The target is the ribonuclease P protein component of Candidatus Atelocyanobacterium thalassa: MGLPKNNRLRHYKAFKSVYKRGECYQSSQFIMHSLFDTNKNHQILPTQFGISISQKVSKKAIVRNYLKRQVKSVIRTFLPKIVSGYQVVIVVKKQPQVCQYNIFLREIKELLINAKIVYGY

The starting binder is a nanobody, numbered sequentially along its chain: QVQLVESGGGLVQAGASLRLSCAASGSLLSFPNFALGWYRQAPGKQRELVAAIYTPPGEINYADSVKGRFTISRDRAKNMVYLQMNSLKPEDTAVYYCNFNGYLRGKYYDSWGQGTQVTVSS

Every structure and outcome here comes from computation, with nothing measured in the laboratory.

The first variant carries Pro56His in the binder's CDR2 loop, where the proline only grazes target Phe36 and Val83. Predicted binding after this edit is better than that of the starting design. His56 packs against target Val83, Tyr86 and Lys116, and forms hydrogen bonds to Tyr86 and the Lys116 backbone. Elsewhere, binder Tyr103 gains contact with target Leu45, while binder Asn33 stops packing against target Ser84. The imidazole probably suits this site because it offers both a flat packing surface and hydrogen-bonding nitrogens. This variant becomes the baseline, the design on which further edits are made and judged.

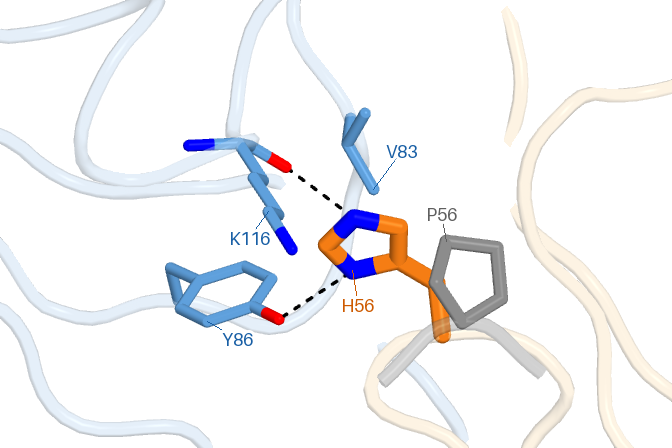
Pro56His is shown with the old side chain in gray, the new one in orange, and target Val83, Tyr86 and Lys116 in blue. These views use one predicted model apiece and draw its polar contacts as dashes; the text follows the consensus of the predictions, so the two can differ.

The next variant combines Tyr54Lys and Glu59Arg in CDR2 with Asn101Gly in CDR3. Tyr54 lies against target Phe36, Thr38 and Ile44 and hydrogen-bonds to the His42 backbone. Glu59 brushes target Phe36, and Asn101 hydrogen-bonds to the backbone of target Ile44. If these edits were made, binding would be expected to suffer severely, so they are dropped. No reliable placement of the binder emerges. Losing an aromatic ring and the bonds to the target's backbone is a plausible cause, although the edits cannot be judged separately.

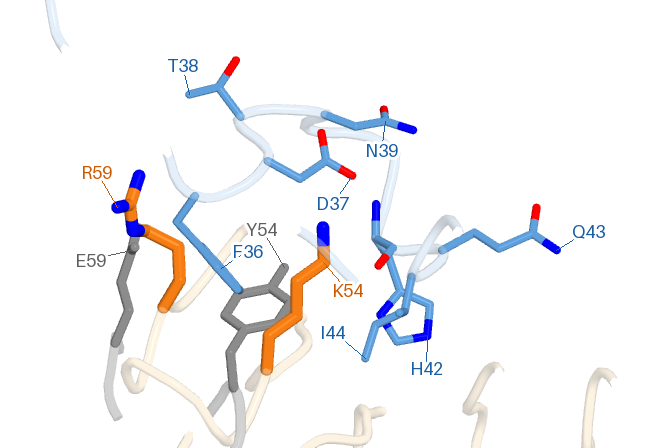
Tyr54Lys and Glu59Arg are shown near target Phe36, Thr38, His42 and Ile44.

His56Tyr, Glu59Tyr and Asn101Phe place aromatic rings at the binder positions facing target Val83, Tyr86 and Lys116, target Phe36, and the target Ile44 backbone, respectively. There is reason to expect that this combination makes binding weaker, and the baseline stands. Tyr56 still meets target Val83 and Lys116, Tyr59 rests on target Phe36, and Phe101 contacts target Gln43 and Ile44. However, the hydrogen bonds from positions 56 and 101 disappear, as does the packing of binder Tyr103 on target Leu45 and binder Tyr108 on target Gln43. The added ring surface apparently does not repay these losses.

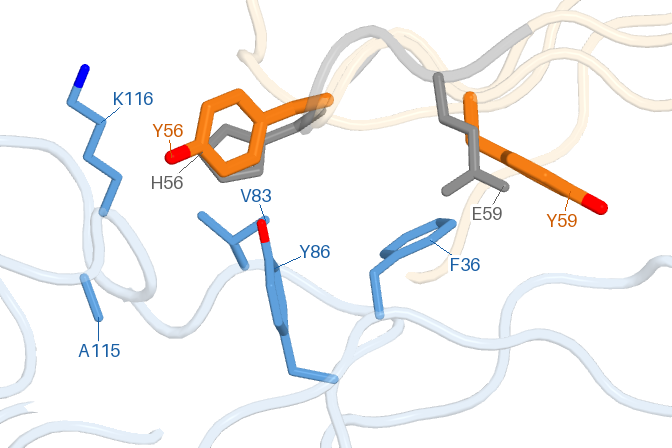
His56Tyr and Glu59Tyr are shown with target Phe36, Val83, Tyr86 and Lys116.

Tyr54Trp enlarges the CDR2 ring that sits against target Phe36, Thr38 and Ile44 and bonds to the His42 backbone. In this variant, binding is expected to decrease sharply relative to the baseline, and Tyr54 is retained. The complex is too uncertain for contacts to be assigned. Tryptophan is bulkier than tyrosine and lacks its hydroxyl, which suggests that this site needs a particular size or hydrogen-bond geometry as well as a ring.

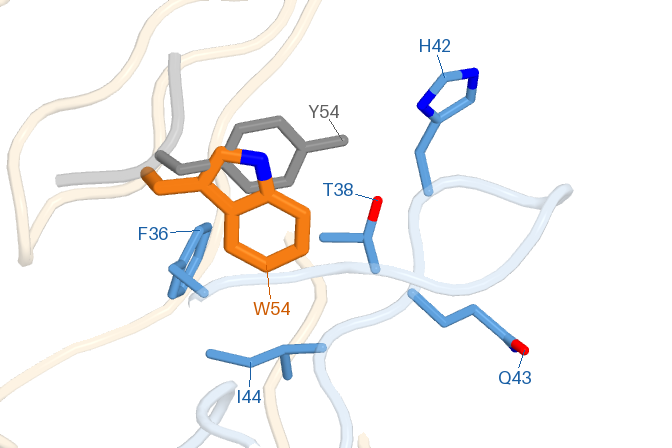
Tyr54Trp is shown among target Phe36, Thr38, His42, Gln43 and Ile44.

Asn33Asp introduces a negative charge in CDR1, where the asparagine contacts target Val83 and hydrogen-bonds to the backbone of target Ser84. The takeaway for this edit is that predicted binding holds steady, so the baseline keeps Asn33. Asp33 reproduces both interactions, probably because it has nearly the same size and shape, and its charge seems to matter little.

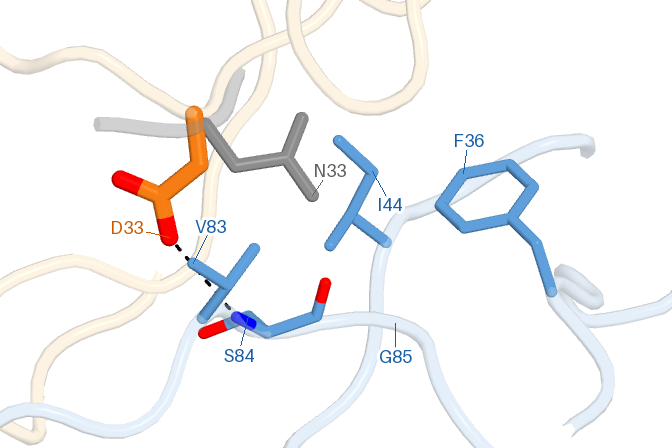
Asn33Asp is shown with target Phe36, Ile44, Val83 and Ser84.

His56Lys replaces the CDR2 imidazole that engages target Val83, Tyr86 and Lys116. Against the baseline, this edit lowers predicted affinity and is not kept. Lys56 retains only the Val83 contact and makes neither hydrogen bond. A flexible chain probably cannot mimic the ring's geometry, and its positive charge may be unwelcome near target Lys116. As with tyrosine here, the setback accompanies loss of the histidine's polar contacts.

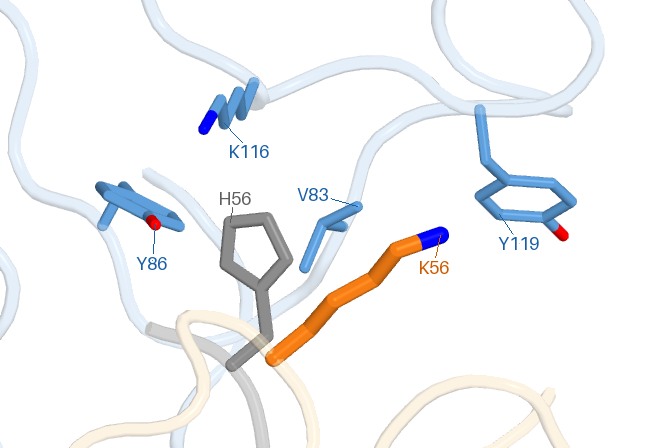
His56Lys is shown beside target Val83, Tyr86, Lys116 and Tyr119.

Asn33Pro alters the CDR1 residue that touches target Val83 and bonds to the Ser84 backbone. Modelled binding after this edit is far worse than that of the baseline, which stays in place. The binder has no trustworthy position on the target. Proline restricts the backbone and removes its amide hydrogen, so it may distort the loop.

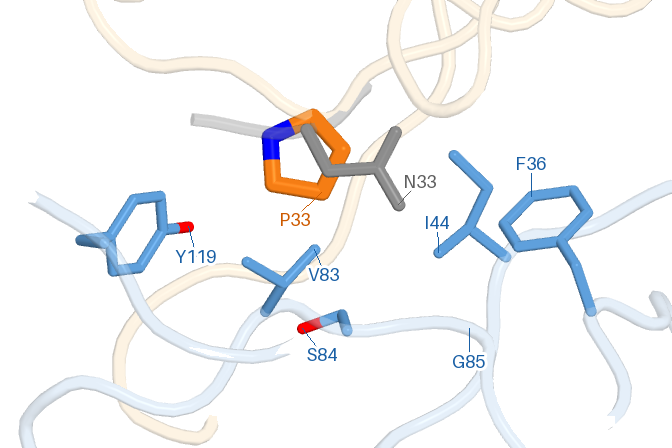
Asn33Pro is shown with target Phe36, Ile44, Val83, Ser84 and Tyr119.

Asn101Asp, Gly102Val and Tyr108Glu change CDR3 together. Asn101 bonds to the target Ile44 backbone, Gly102 has no consistent partner, and Tyr108 both packs against and hydrogen-bonds to target Gln43. Were these edits made, binding would be badly compromised according to the prediction, and none is adopted. No dependable complex is obtained. Aspartate cannot donate a hydrogen bond as asparagine can, and valine may crowd the loop, but either explanation remains an inference.

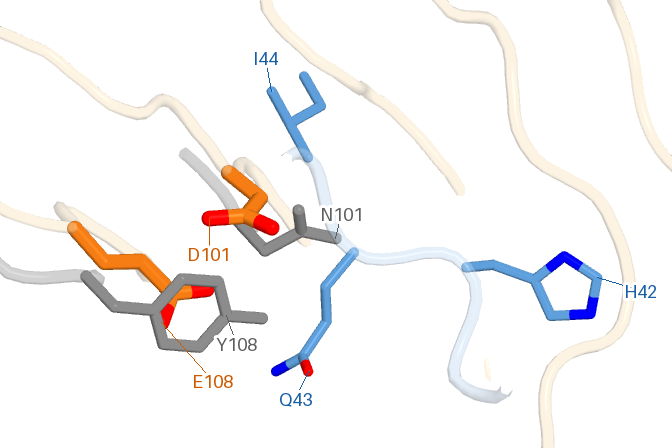
Asn101Asp and Tyr108Glu are shown near target His42, Gln43 and Ile44.

Another CDR3 variant combines Gly102Ala, Tyr103Asn and Tyr108Glu. Gly102 lacks a stable contact and Tyr108 engages target Gln43, while Tyr103 covers target Ile44, Leu45, Pro46 and Ser84 and bonds to Ser84 through its own backbone. There is reason to expect that these edits make binding stronger, and all three enter the baseline. Asn103 keeps its predecessor's interactions except the packing on Ser84, Glu108 keeps the hydrogen bond to Gln43 without the packing, and Ala102 still has no lasting contact. Binder Arg105 gains a hydrogen bond to the backbone of target Pro80. The loop may settle more favorably, though no single edit can be credited. Since Tyr108Glu is accommodated here, the preceding loss more likely involves Asn101Asp or Gly102Val.

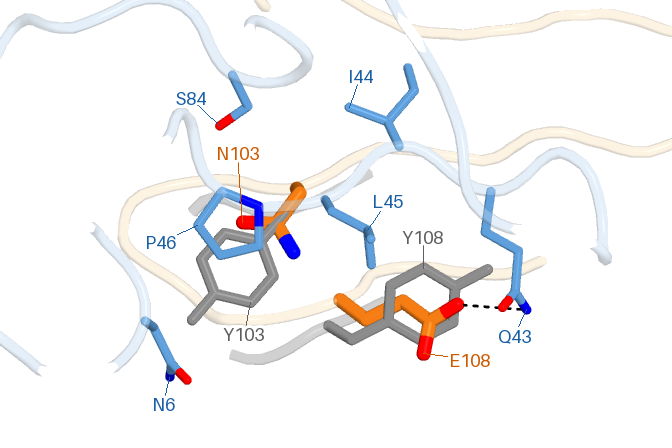
Tyr103Asn and Tyr108Glu are shown with target Gln43, Ile44, Leu45, Pro46 and Ser84.

Asn33His, Asn101Gln and Asn103Tyr each enlarge a binder asparagine. Asn33 meets target Val83 and Ser84, Asn101 now packs against target Gln43 while bonding to the Ile44 backbone, and Asn103 lies along target Ile44 to Pro46. With this variant, binding is expected to fall far below the baseline, so the asparagines stay. The binding arrangement cannot be predicted with confidence. Because earlier designs accommodate Tyr103, crowding at position 33 or 101 is the likelier cause, although neither is isolated.

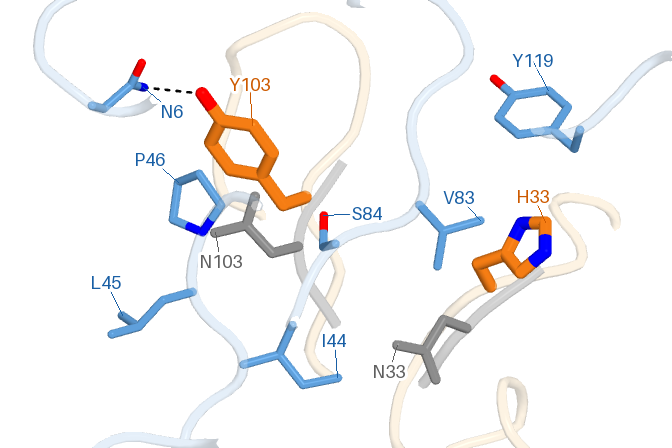
Asn103Tyr and Asn33His are shown with target Ile44, Leu45, Pro46, Val83 and Ser84.

Leu104Ile moves the branch point of a CDR3 side chain that only skims target Ser84 and Tyr119. The upshot is that predicted binding improves, and the edit joins the baseline. Ile104 itself has no persistent contact with the target, but binder Phe31 in CDR1 now packs against target Tyr119. The benefit is therefore probably indirect, perhaps through a change in how the neighboring loops sit.

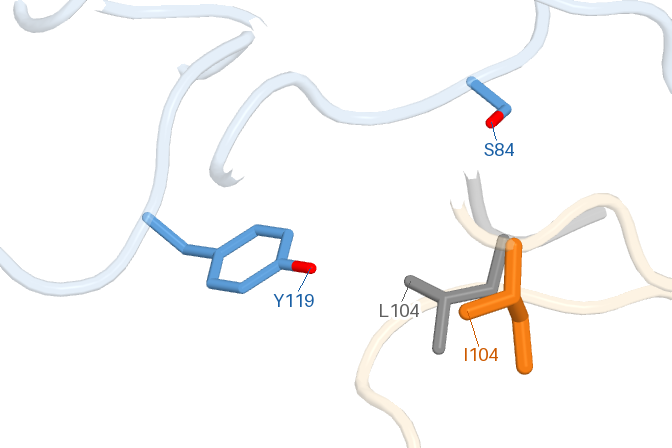
Leu104Ile is shown beside target Ser84 and Tyr119.

Asn33Leu puts a hydrophobic side chain in place of the CDR1 amide that contacts target Val83 and the Ser84 backbone. Relative to the baseline, this edit greatly lowers computed affinity and is discarded. No well-defined docking results. Leucine is somewhat bulkier than asparagine or aspartate and lacks their flat end group, so it may fit poorly against the target's backbone.

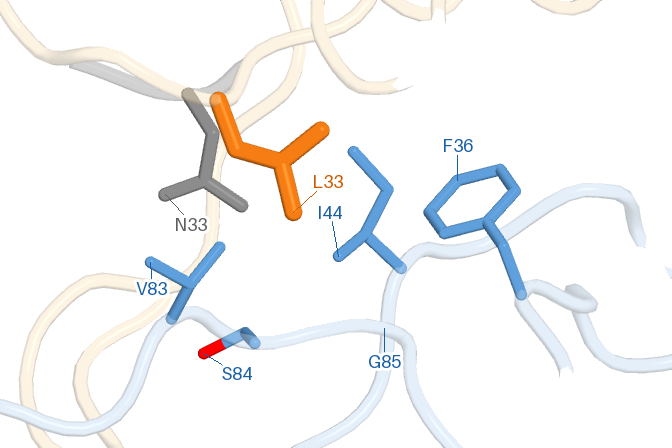
Asn33Leu is shown with target Phe36, Ile44, Val83, Ser84 and Gly85.

Asn33Ala trims the same residue, removing the amide that lies by target Val83 and Ser84. Predicted binding after this edit is on par with that of the baseline, which is left unchanged. Ala33 makes only glancing contact with Val83 and loses the hydrogen bond, while binder Asn103 gains packing and a hydrogen bond with target Ser84. The bond from position 33 thus appears dispensable, perhaps because Asn103 compensates. The losses with leucine and proline more likely reflect bulk and backbone shape.

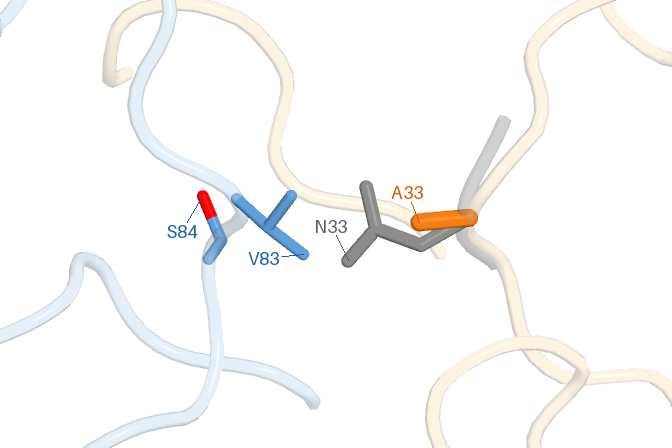
Asn33Ala is shown next to target Val83 and Ser84.

Phe31Ile, Tyr54Asn and Gly106Leu span all three CDRs. Phe31 rests on target Tyr119, Tyr54 engages target Phe36, Thr38, His42 and Ile44, and Gly106 just reaches target Pro46. If these edits were made, binding would be expected to weaken greatly, and the baseline is kept. The prediction yields no credible interface. The other edits may contribute, but the result agrees with the large losses in the earlier variants that replace Tyr54.

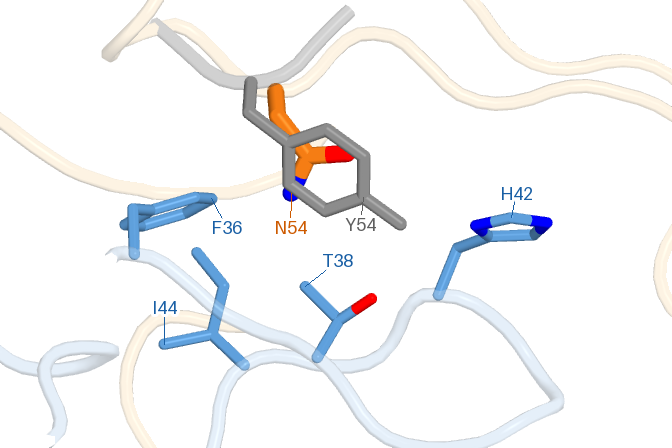
Tyr54Asn is shown among target Phe36, Thr38, His42 and Ile44.

Asn103Thr changes the CDR3 residue that packs along target Ile44, Leu45 and Pro46 and bonds through its backbone to target Ser84. There is reason to expect that this edit makes binding much weaker, so Asn103 remains. The binder's placement becomes uncertain. Size alone is an unlikely explanation, since both tyrosine and asparagine fit here. Threonine branches next to the backbone and may disturb the loop conformation that presents the bond to Ser84.

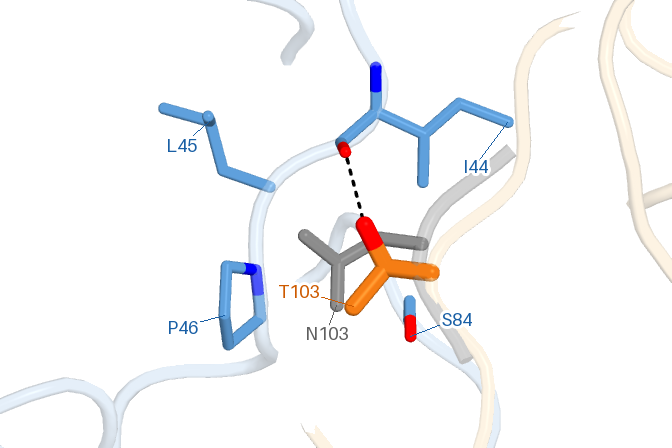
Asn103Thr is shown with target Ile44, Leu45, Pro46 and Ser84.

Phe34Trp enlarges a CDR1 residue in marginal contact with target Ile44. For this variant, binding is expected to decrease steeply relative to the baseline, and the edit is not kept. Trp34 has the same faint contact with Ile44, so the contacts do not explain the loss. The larger ring might disrupt packing within the nanobody.

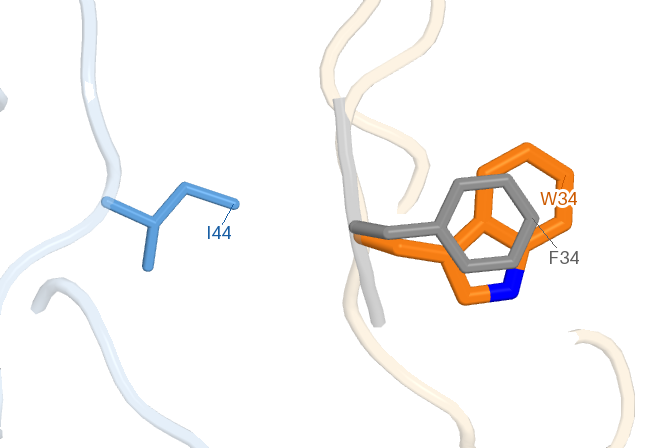
Phe34Trp is shown beside target Ile44.

The best design overall carries Pro56His, Gly102Ala, Tyr103Asn, Leu104Ile and Tyr108Glu. Its predicted binding is far better than that of the starting nanobody, and its interface is modelled with moderate confidence.

Its sequence is: QVQLVESGGGLVQAGASLRLSCAASGSLLSFPNFALGWYRQAPGKQRELVAAIYTHPGEINYADSVKGRFTISRDRAKNMVYLQMNSLKPEDTAVYYCNFNANIRGKEYDSWGQGTQVTVSS

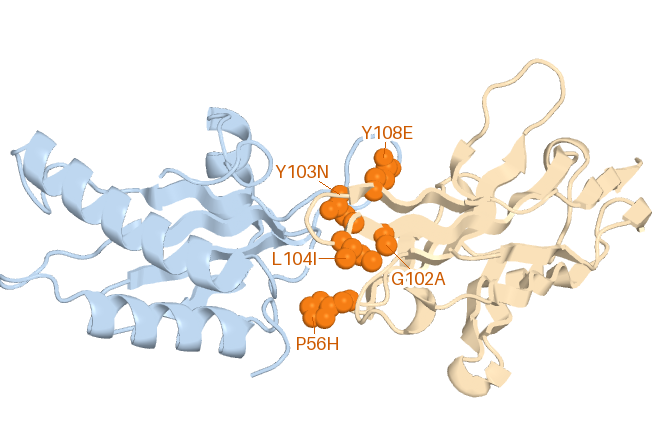
The final complex is shown with the target in pale blue, the binder in pale orange, and the side chains that differ from the start as orange spheres.

For this target, the predictions favor a binder that pairs closely fitted packing with hydrogen bonds to exposed backbone. In CDR2, they favor tyrosine at position 54, covering target Phe36, Thr38 and Ile44 while bonding to the His42 backbone, and histidine at 56, bonding to target Tyr86 and the Lys116 backbone. In CDR3, they favor asparagines at 101 and 103 along target Gln43 to Pro46, with Ala102, Ile104 and Glu108, although positions 101, 102 and 108 are examined only in combinations. Position 33 accepts a compact residue such as asparagine, aspartate or alanine. Supporting contacts come from binder Phe31 and Pro32 on target Tyr119, binder Pro57 on target Phe36, and framework Tyr39 and Leu49 on target Asn41 and His42, respectively.

The predictions argue against replacing binder Tyr54, trading hydrogen bonds for aromatic bulk, or introducing lysine at 56, leucine or proline at 33, threonine at 103 or tryptophan at 34. Binder positions that scarcely meet the target, such as 34 and 104, also deserve care, because their shape can shift predicted binding in either direction.